A leucine on one of the target's helices, with arginines nearby, lies against aromatic side chains of the starting binder. The target is a MarR family regulatory protein from Pseudomonadota, possibly a single domain of it, and the binder is a 72-residue miniprotein. All structures and effects on binding described here come from computation, not experiment.

Target sequence: MKSLRQLLRERHEWMEARIFEGAERKGYGGITPAMSRLYGQISREPIGLSELARQMGISRQAIHKMVGEGVQAGFLELVDSEEDRRIKLVRFSLEGLRMADAARQEMESIEQELAERIGGEDLEELRRILAKAWY

Starting binder: MTEEQKEELKKLYKELIEIFSKKDAGSSKNLKKIKDLFWKIAVIYTDNGDSNFHDHRPFEKLYSRYEYLKKR

Computed backbone of the complex, before any changes:
Amino acid sequence: MKSLRQLLRERHEWMEARIFEGAERKGYGGITPAMSRLYGQISREPIGLSELARQMGISRQAIHKMVGEGVQAGFLELVDSEEDRRIKLVRFSLEGLRMADAARQEMESIEQELAERIGGEDLEELRRILAKAWY
Amino acid sequence: MTEEQKEELKKLYKELIEIFSKKDAGSSKNLKKIKDLFWKIAVIYTDNGDSNFHDHRPFEKLYSRYEYLKKR
Repeated sequence: MKSLRQLLRERHEWMEARIFEGAERKGYGGITPAMSRLYGQISREPIGLSELARQMGISRQAIHKMVGEGVQAGFLELVDSEEDRRIKLVRFSLEGLRMADAARQEMESIEQELAERIGGEDLEELRRILAKAWY
Repeated sequence: MTEEQKEELKKLYKELIEIFSKKDAGSSKNLKKIKDLFWKIAVIYTDNGDSNFHDHRPFEKLYSRYEYLKKR
């Protein structure tokens, strides 16, 4: 019988592979897992580099490098804070918004497929259980 | 799309048109405002699963004008 850890790893990897396949079809191939994690932390509100580093649990130097890669790829942009123009905030570019939306659409498709395979009630119960505090 | 989002889109496009009507529309200050307004419009569309916002007629027309002003 597989452990819970192994079951979760396999389901996560299956979903991740499906998302990357969808991204490739829509012209967003070549996004690394590390950059995918960064993009997943970008909300619809611009965020400061220090706060983004804290959320990801990485150094300020690492976040600066990763954000720079996102800017170079055309998915991120730096904007000045209206409150303090010395503060730089990160947000999706227009193309980054399209890329993020494509990823969201693929995840919705994956979840619809999963609901058909295991049942919608079971999927929603699984979501409820996973959303509980484990730590 | 909610009625609140539809009203917000109308306001955002109205603001764009107002800035484009200014004689200093191509100033650095106004180009930043224009870019932010397009960004807010794009967020509303993508929040509703529409990533083809560049193809919408008012967006396409105004964005082309913005690109023209940027080149100066």

That leucine is Leu94, on a helix that also presents Leu97, Arg98, Asp101 and Arg104. The site extends to strand residues Glu77, Arg91 and Phe92, and to Arg44 in a loop. The binder meets it with its second helix, the following loop and Tyr63 of its third helix. Each candidate is compared with the parent sequence, the best design up to that point.

As for Ser51Ala, the binder is predicted to bind about as well as before. In the binder's loop, Ser51 hydrogen-bonds to target Asp101 through both side chain and backbone. Alanine gives up those bonds but keeps the backbone bond to Arg98 and the packing against Arg98 and Asp101. Binder Thr46 also loses touch with Asp101, and Gly49 with Gln105. The hydroxyl appears dispensable, and the parent sequence stays.

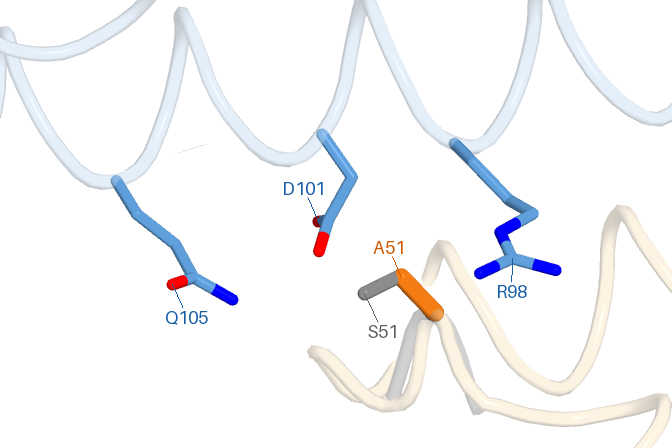
Ser51Ala near target Arg98, Asp101 and Gln105, with the old side chain gray, the new one orange and target residues blue. The close-ups each come from a single predicted structure, whose polar contacts are dashed; the description keeps to bonds found in a majority of the models.

Variant Trp39Phe/Asn52Arg, evaluated against the target, shows a predicted loss in affinity. Trp39, on the binder's second helix, lies against target Arg44, Pro46 and Arg91 and hydrogen-bonds to the backbone of Phe92, while loop residue Asn52 only grazes Arg98. The variant cannot be placed reliably. Phenylalanine lacks the indole NH, and the new arginine could repel Arg98, so either mutation may be responsible.

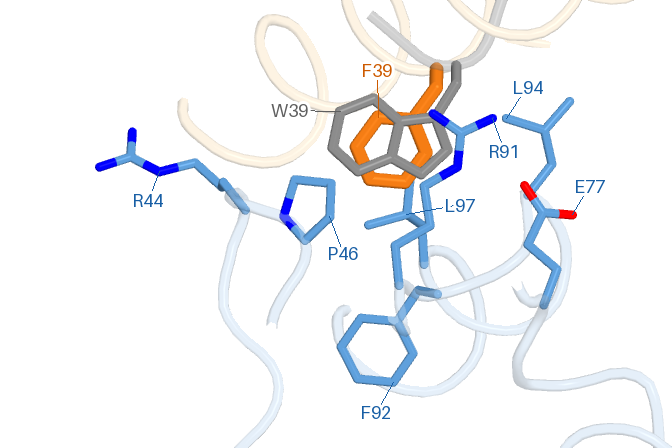
Trp39Phe, with target residues including Arg44, Pro46, Arg91 and Phe92.

For the binder carrying Thr46Val, the modelled association is favored over that of the parent sequence. Thr46, late in the second helix, rests on target Leu97 and Asp101 and makes a backbone hydrogen bond to Arg104. Valine, similar in shape but without the hydroxyl, keeps only the packing on Asp101. Binder Trp39 also leaves Arg44, and Gly49 loses its bond to Gln105. These losses do not explain a gain, though a methyl may be cheaper to bury than a hydroxyl. Thr46Val enters the parent sequence.

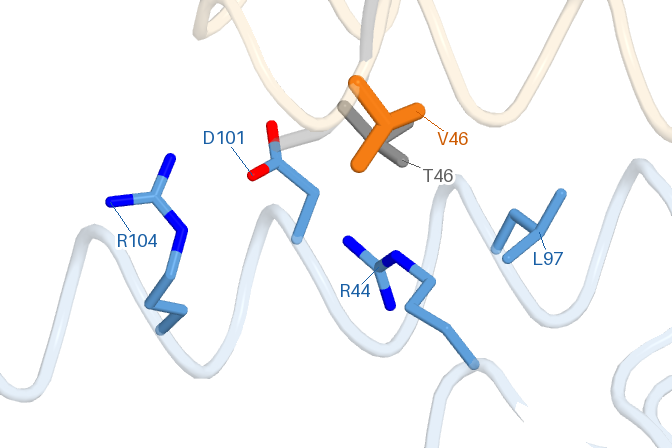
Thr46Val beside target Leu97, Asp101 and Arg104.

Adding Phe53Met to the binder should make binding weaker, according to the prediction. From the binder's loop, Phe53 lies against both Leu94 and Arg98 of the target. Methionine holds only Arg98, which suggests that a flexible chain covers the leucine less well than a flat ring does.

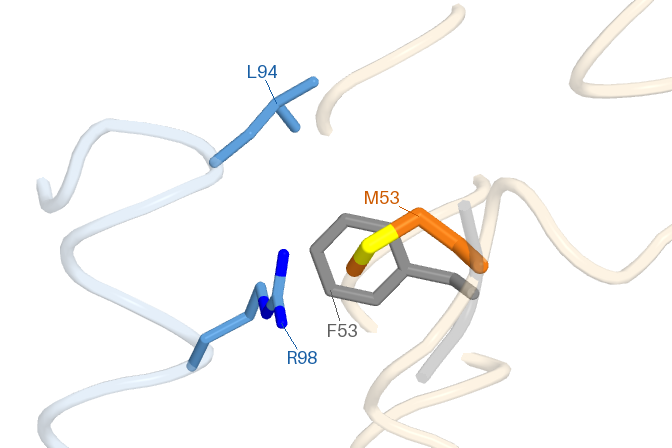
Phe53Met with target Leu94 and Arg98.

As for Phe53Tyr, the binder ends up binding worse in the model. The ring stays on target Arg98 and gains a hydrogen bond to the backbone of Leu94, but no longer packs against that leucine. The polar bond apparently fails to repay the lost nonpolar contact.

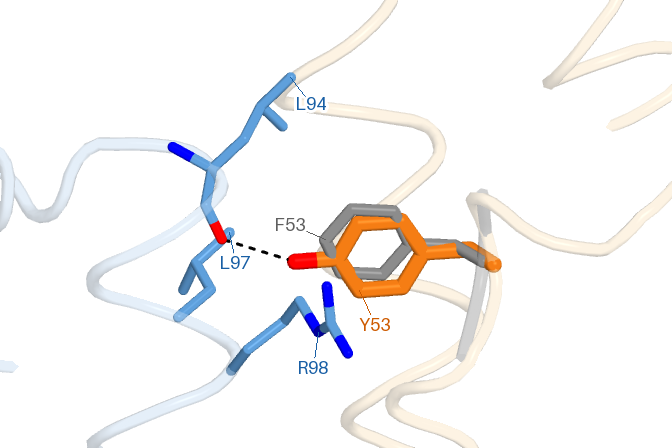
Phe53Tyr with target Leu94, Leu97 and Arg98.

Variant Phe38Tyr gives a computed loss in affinity. On the binder's second helix, either ring at position 38 only brushes target Leu94, and neighboring Trp39 actually gains packing on Arg44 and Leu97. The contacts leave the loss unexplained, although the hydroxyl may sit poorly within the binder itself.

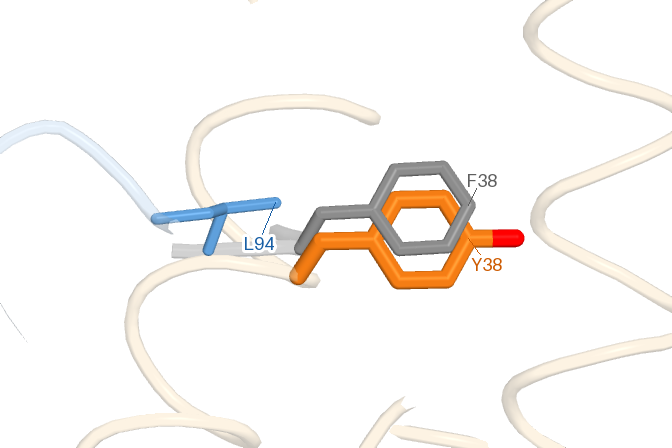
Phe38Tyr near target Leu94.

For the binder carrying Ala42Leu/Val43Phe, the predicted association is disfavored relative to the parent sequence. Both positions lie on the second helix. Ala42 scarcely reaches target Leu94 and Leu97, whereas leucine presses on Leu97 and Arg98. Phe43 meets Arg44 and Leu97, as valine does.

The binder shifts, bringing its Phe38 onto Leu94, Trp39 onto Leu97 and Val46 onto Ala100. However, its Lys35 and Asp36 lose their salt bridges to target Glu77 and Arg91, and its Ser51 stops packing on Arg98. The combined bulk seems to buy nonpolar contact at the expense of the charge pairs.

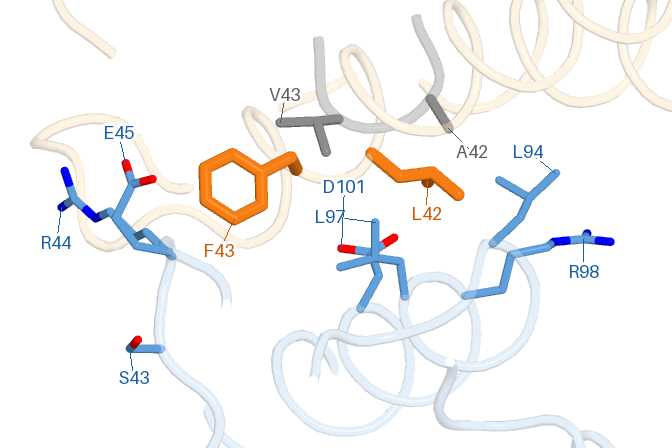
Ala42Leu/Val43Phe, with target residues including Arg44, Leu94, Leu97 and Arg98.

Adding Val43Thr is expected to weaken binding. Binder Val43 spans target Arg44 and Leu97, but threonine keeps only Arg44, and binder Ser51 loses its packing on Arg98. With the shape nearly unchanged, the likely cause is a hydroxyl where the leucine is better met by a methyl.

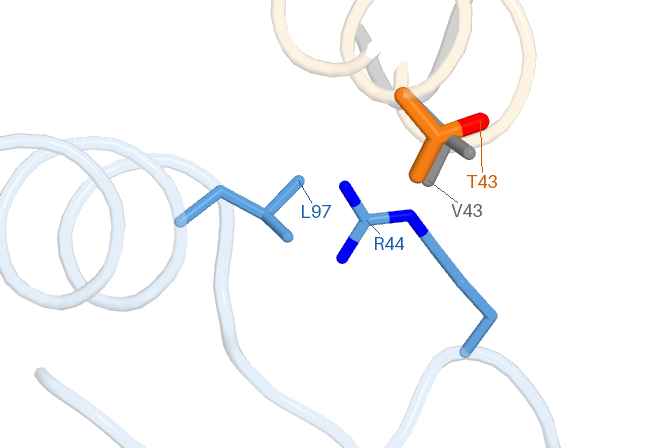
Val43Thr with target Arg44 and Leu97.

As for Trp39Asp, the binder is predicted to bind far worse. In the parent sequence, the indole lies on target Arg91 and donates a hydrogen bond to the Phe92 backbone. Aspartate can supply neither the broad surface nor the donor, and no dependable complex emerges. A negative charge near arginines appears to be no substitute.

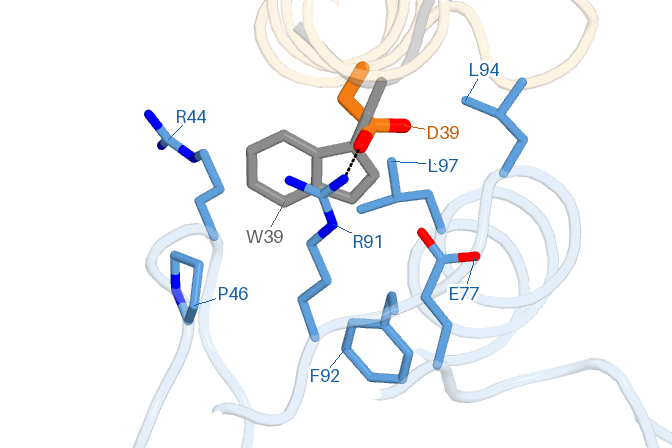
Trp39Asp, with target residues including Arg44, Arg91 and Phe92.

Variant Ala42Trp shows a large predicted loss in affinity. The binder's small alanine sits just at the edge of contact with target Leu94 and Leu97, and with tryptophan the binding geometry becomes uncertain. There is probably too little room here for an indole.

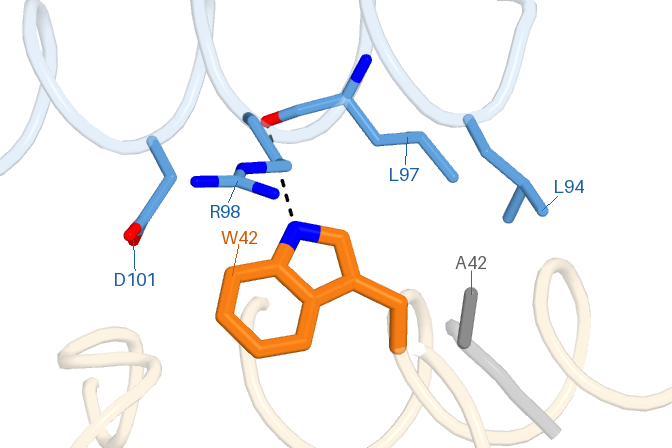
Ala42Trp facing target Leu94, Leu97, Arg98 and Asp101.

For the binder carrying Phe38Ile/Ala42Lys, the computed association is strongly disfavored. The original residues, a helical turn apart, both skim target Leu94, and the variant finds no convincing placement. Lysine brings length and charge toward the target's leucines, while isoleucine removes a ring that may support the binder's fold. Their effects cannot be separated.

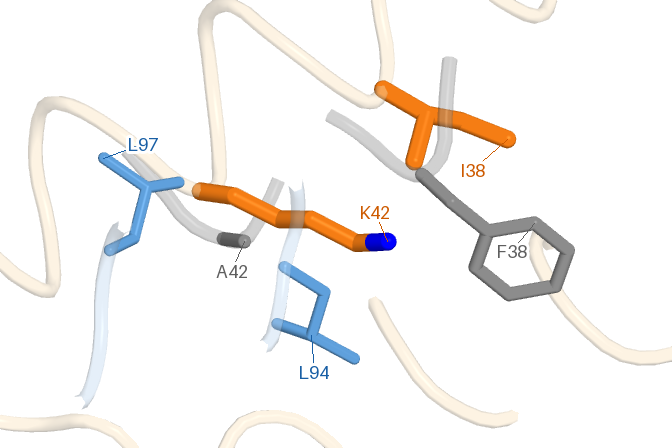
Phe38Ile/Ala42Lys near target Leu94 and Leu97.

Adding Phe53Leu should loosen binding in the model. Where the binder's phenylalanine covers target Leu94 and Arg98, leucine makes only glancing contact with Leu94. Together with the methionine and tyrosine results, this suggests that the position needs the reach of a ring with no polar tip.

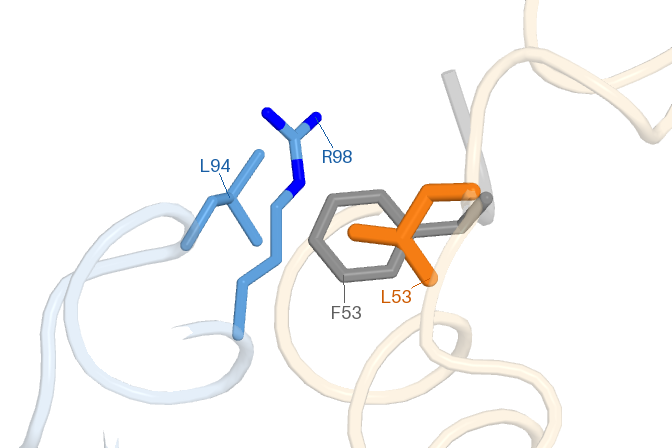
Phe53Leu with target Leu94 and Arg98.

As for Phe59Tyr, the binder ends up with weaker predicted binding. This residue on its third helix is marginal to target Leu94 both before and after, so the contacts offer no explanation. As at position 38, a hydroxyl may be unwelcome in nonpolar surroundings.

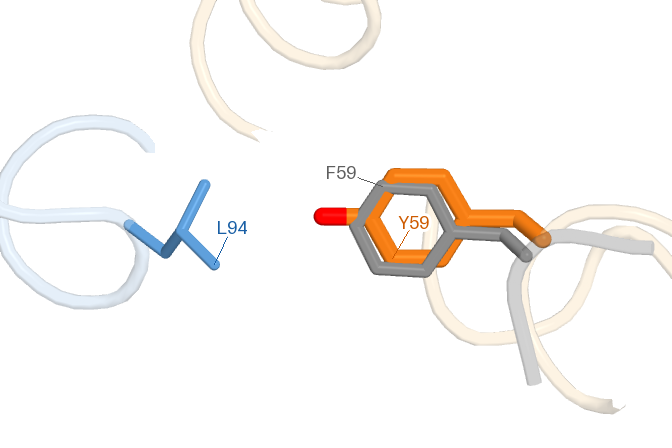
Phe59Tyr near target Leu94.

Variant His56Asn/Arg65Tyr registers a modelled loss in affinity. Neither binder position, 56 in the loop or 65 on the third helix, makes lasting contact with the target in either form. Any effect is presumably indirect and cannot be assigned to one mutation.

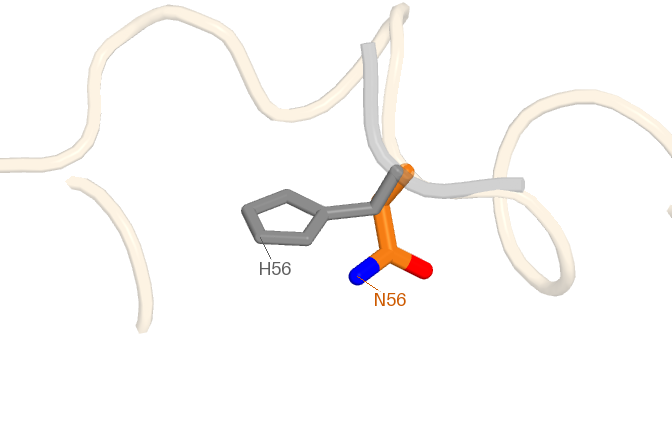
His56Asn, with no target residue close enough to be drawn.

For the binder carrying His54Lys, the predicted association is favored over that of the parent sequence. In the binder's loop, His54 hardly meets target Leu94 and Arg98, whereas lysine settles against Leu94. No salt bridge appears, so the benefit plausibly comes from the hydrocarbon stem lying on the leucine. His54Lys joins Thr46Val in the parent sequence.

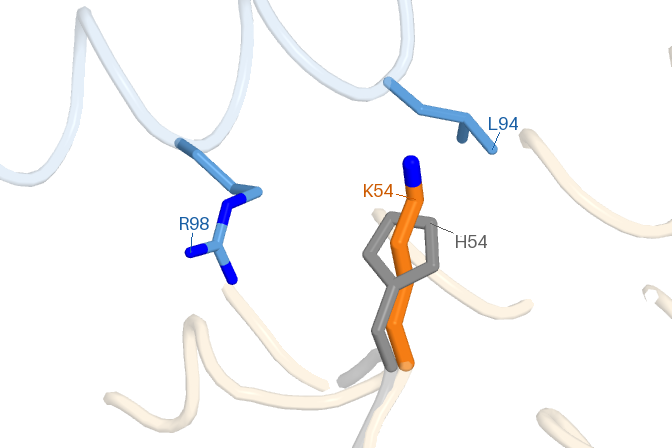
His54Lys with target Leu94 and Arg98.

Adding Phe38Gln is predicted to make binding much weaker. Binder Phe38 is only on the fringe of target Leu94, yet the glutamine variant has no well-defined bound position. So slight a contact hardly accounts for this. Since every candidate that replaces Phe38 fares worse, the ring may help hold the binder's helices in shape.

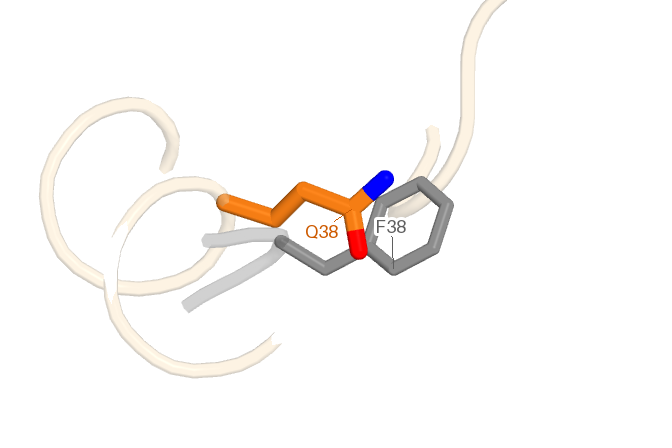
Phe38Gln, with no target residue near enough to be shown.

As for Lys35His/Ser51Ala, the binder ends up binding better in the prediction. On the second helix, histidine replaces the Lys35 salt bridge to target Glu77 with a hydrogen bond and packing against the same residue. In the loop, Ala51 drops the serine's hydrogen bond to Asp101, retains its packing there and its backbone bond to Arg98, and adds packing on Arg98. Ser51Ala alone is neutral in an earlier parent sequence, which hints at a role for histidine, but Lys35His is not tested by itself. Both mutations are carried forward.

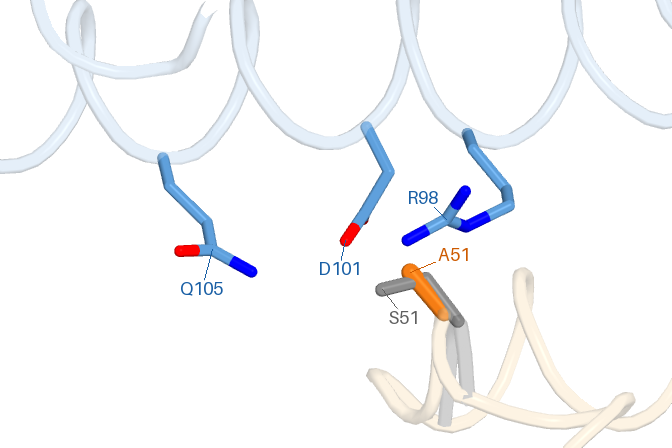
Ser51Ala near target Arg98, Asp101 and Gln105.

Variant Glu8Arg/Glu60Lys shows essentially no change in computed affinity. These positions, on the binder's first and third helices, have no persistent contact with the target before or after. Reversing both charges away from the interface seems to matter little, and the parent sequence stays.

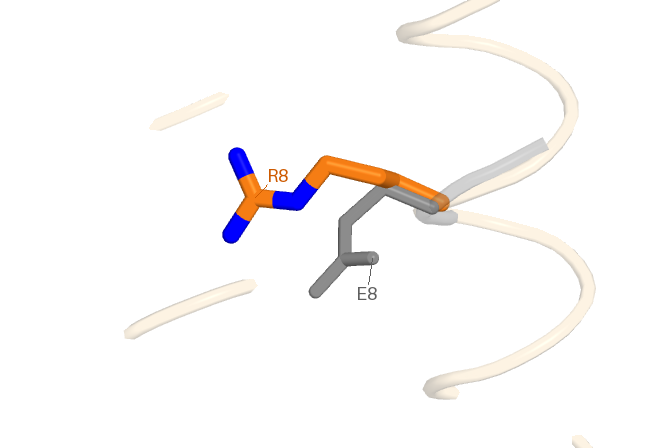
Glu8Arg, with no target residue within drawing range.

The best design overall is Lys35His/Thr46Val/Ser51Ala/His54Lys. It is predicted to bind far better than the starting binder, and its interface is modelled with confidence.

Final binder: MTEEQKEELKKLYKELIEIFSKKDAGSSKNLKKIHDLFWKIAVIYVDNGDANFKDHRPFEKLYSRYEYLKKR

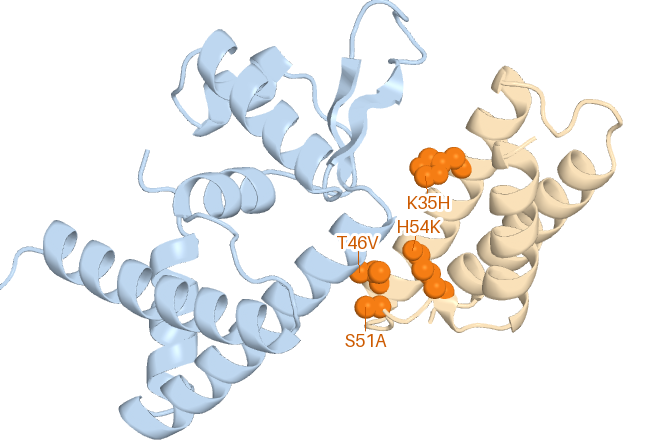
The final complex, with the target pale blue, the binder pale orange and the side chains that differ from the start as orange spheres.

Against this target, the predictions favor nonpolar cover for Leu94 and Leu97. Binder Phe53, Tyr63 and the stem of Lys54 meet Leu94, Val43 meets Leu97, and Trp39 reaches both in the final model. Tryptophan at 39 also lies on target Arg91 and bonds to the Phe92 backbone. Phenylalanine is the preferred residue at 53, where it also covers Arg98, and at 38 and 59, despite their slight contact. Position 42 does best as a small alanine, and compact nonpolar Val46 and Ala51 suit the surface around target Asp101.

Polar partners belong around this patch, with binder Asp36 at target Arg91, Asp47 at Arg44 and His35 at Glu77. Binder Lys32, paired with target Asp80 at the start, ends up near the like charge of Arg85, an arrangement no candidate addresses. The predictions argue against bulk at 42, against hydroxyls at 38, 43, 53 and 59, and against giving up the indole at 39 or the ring at 38.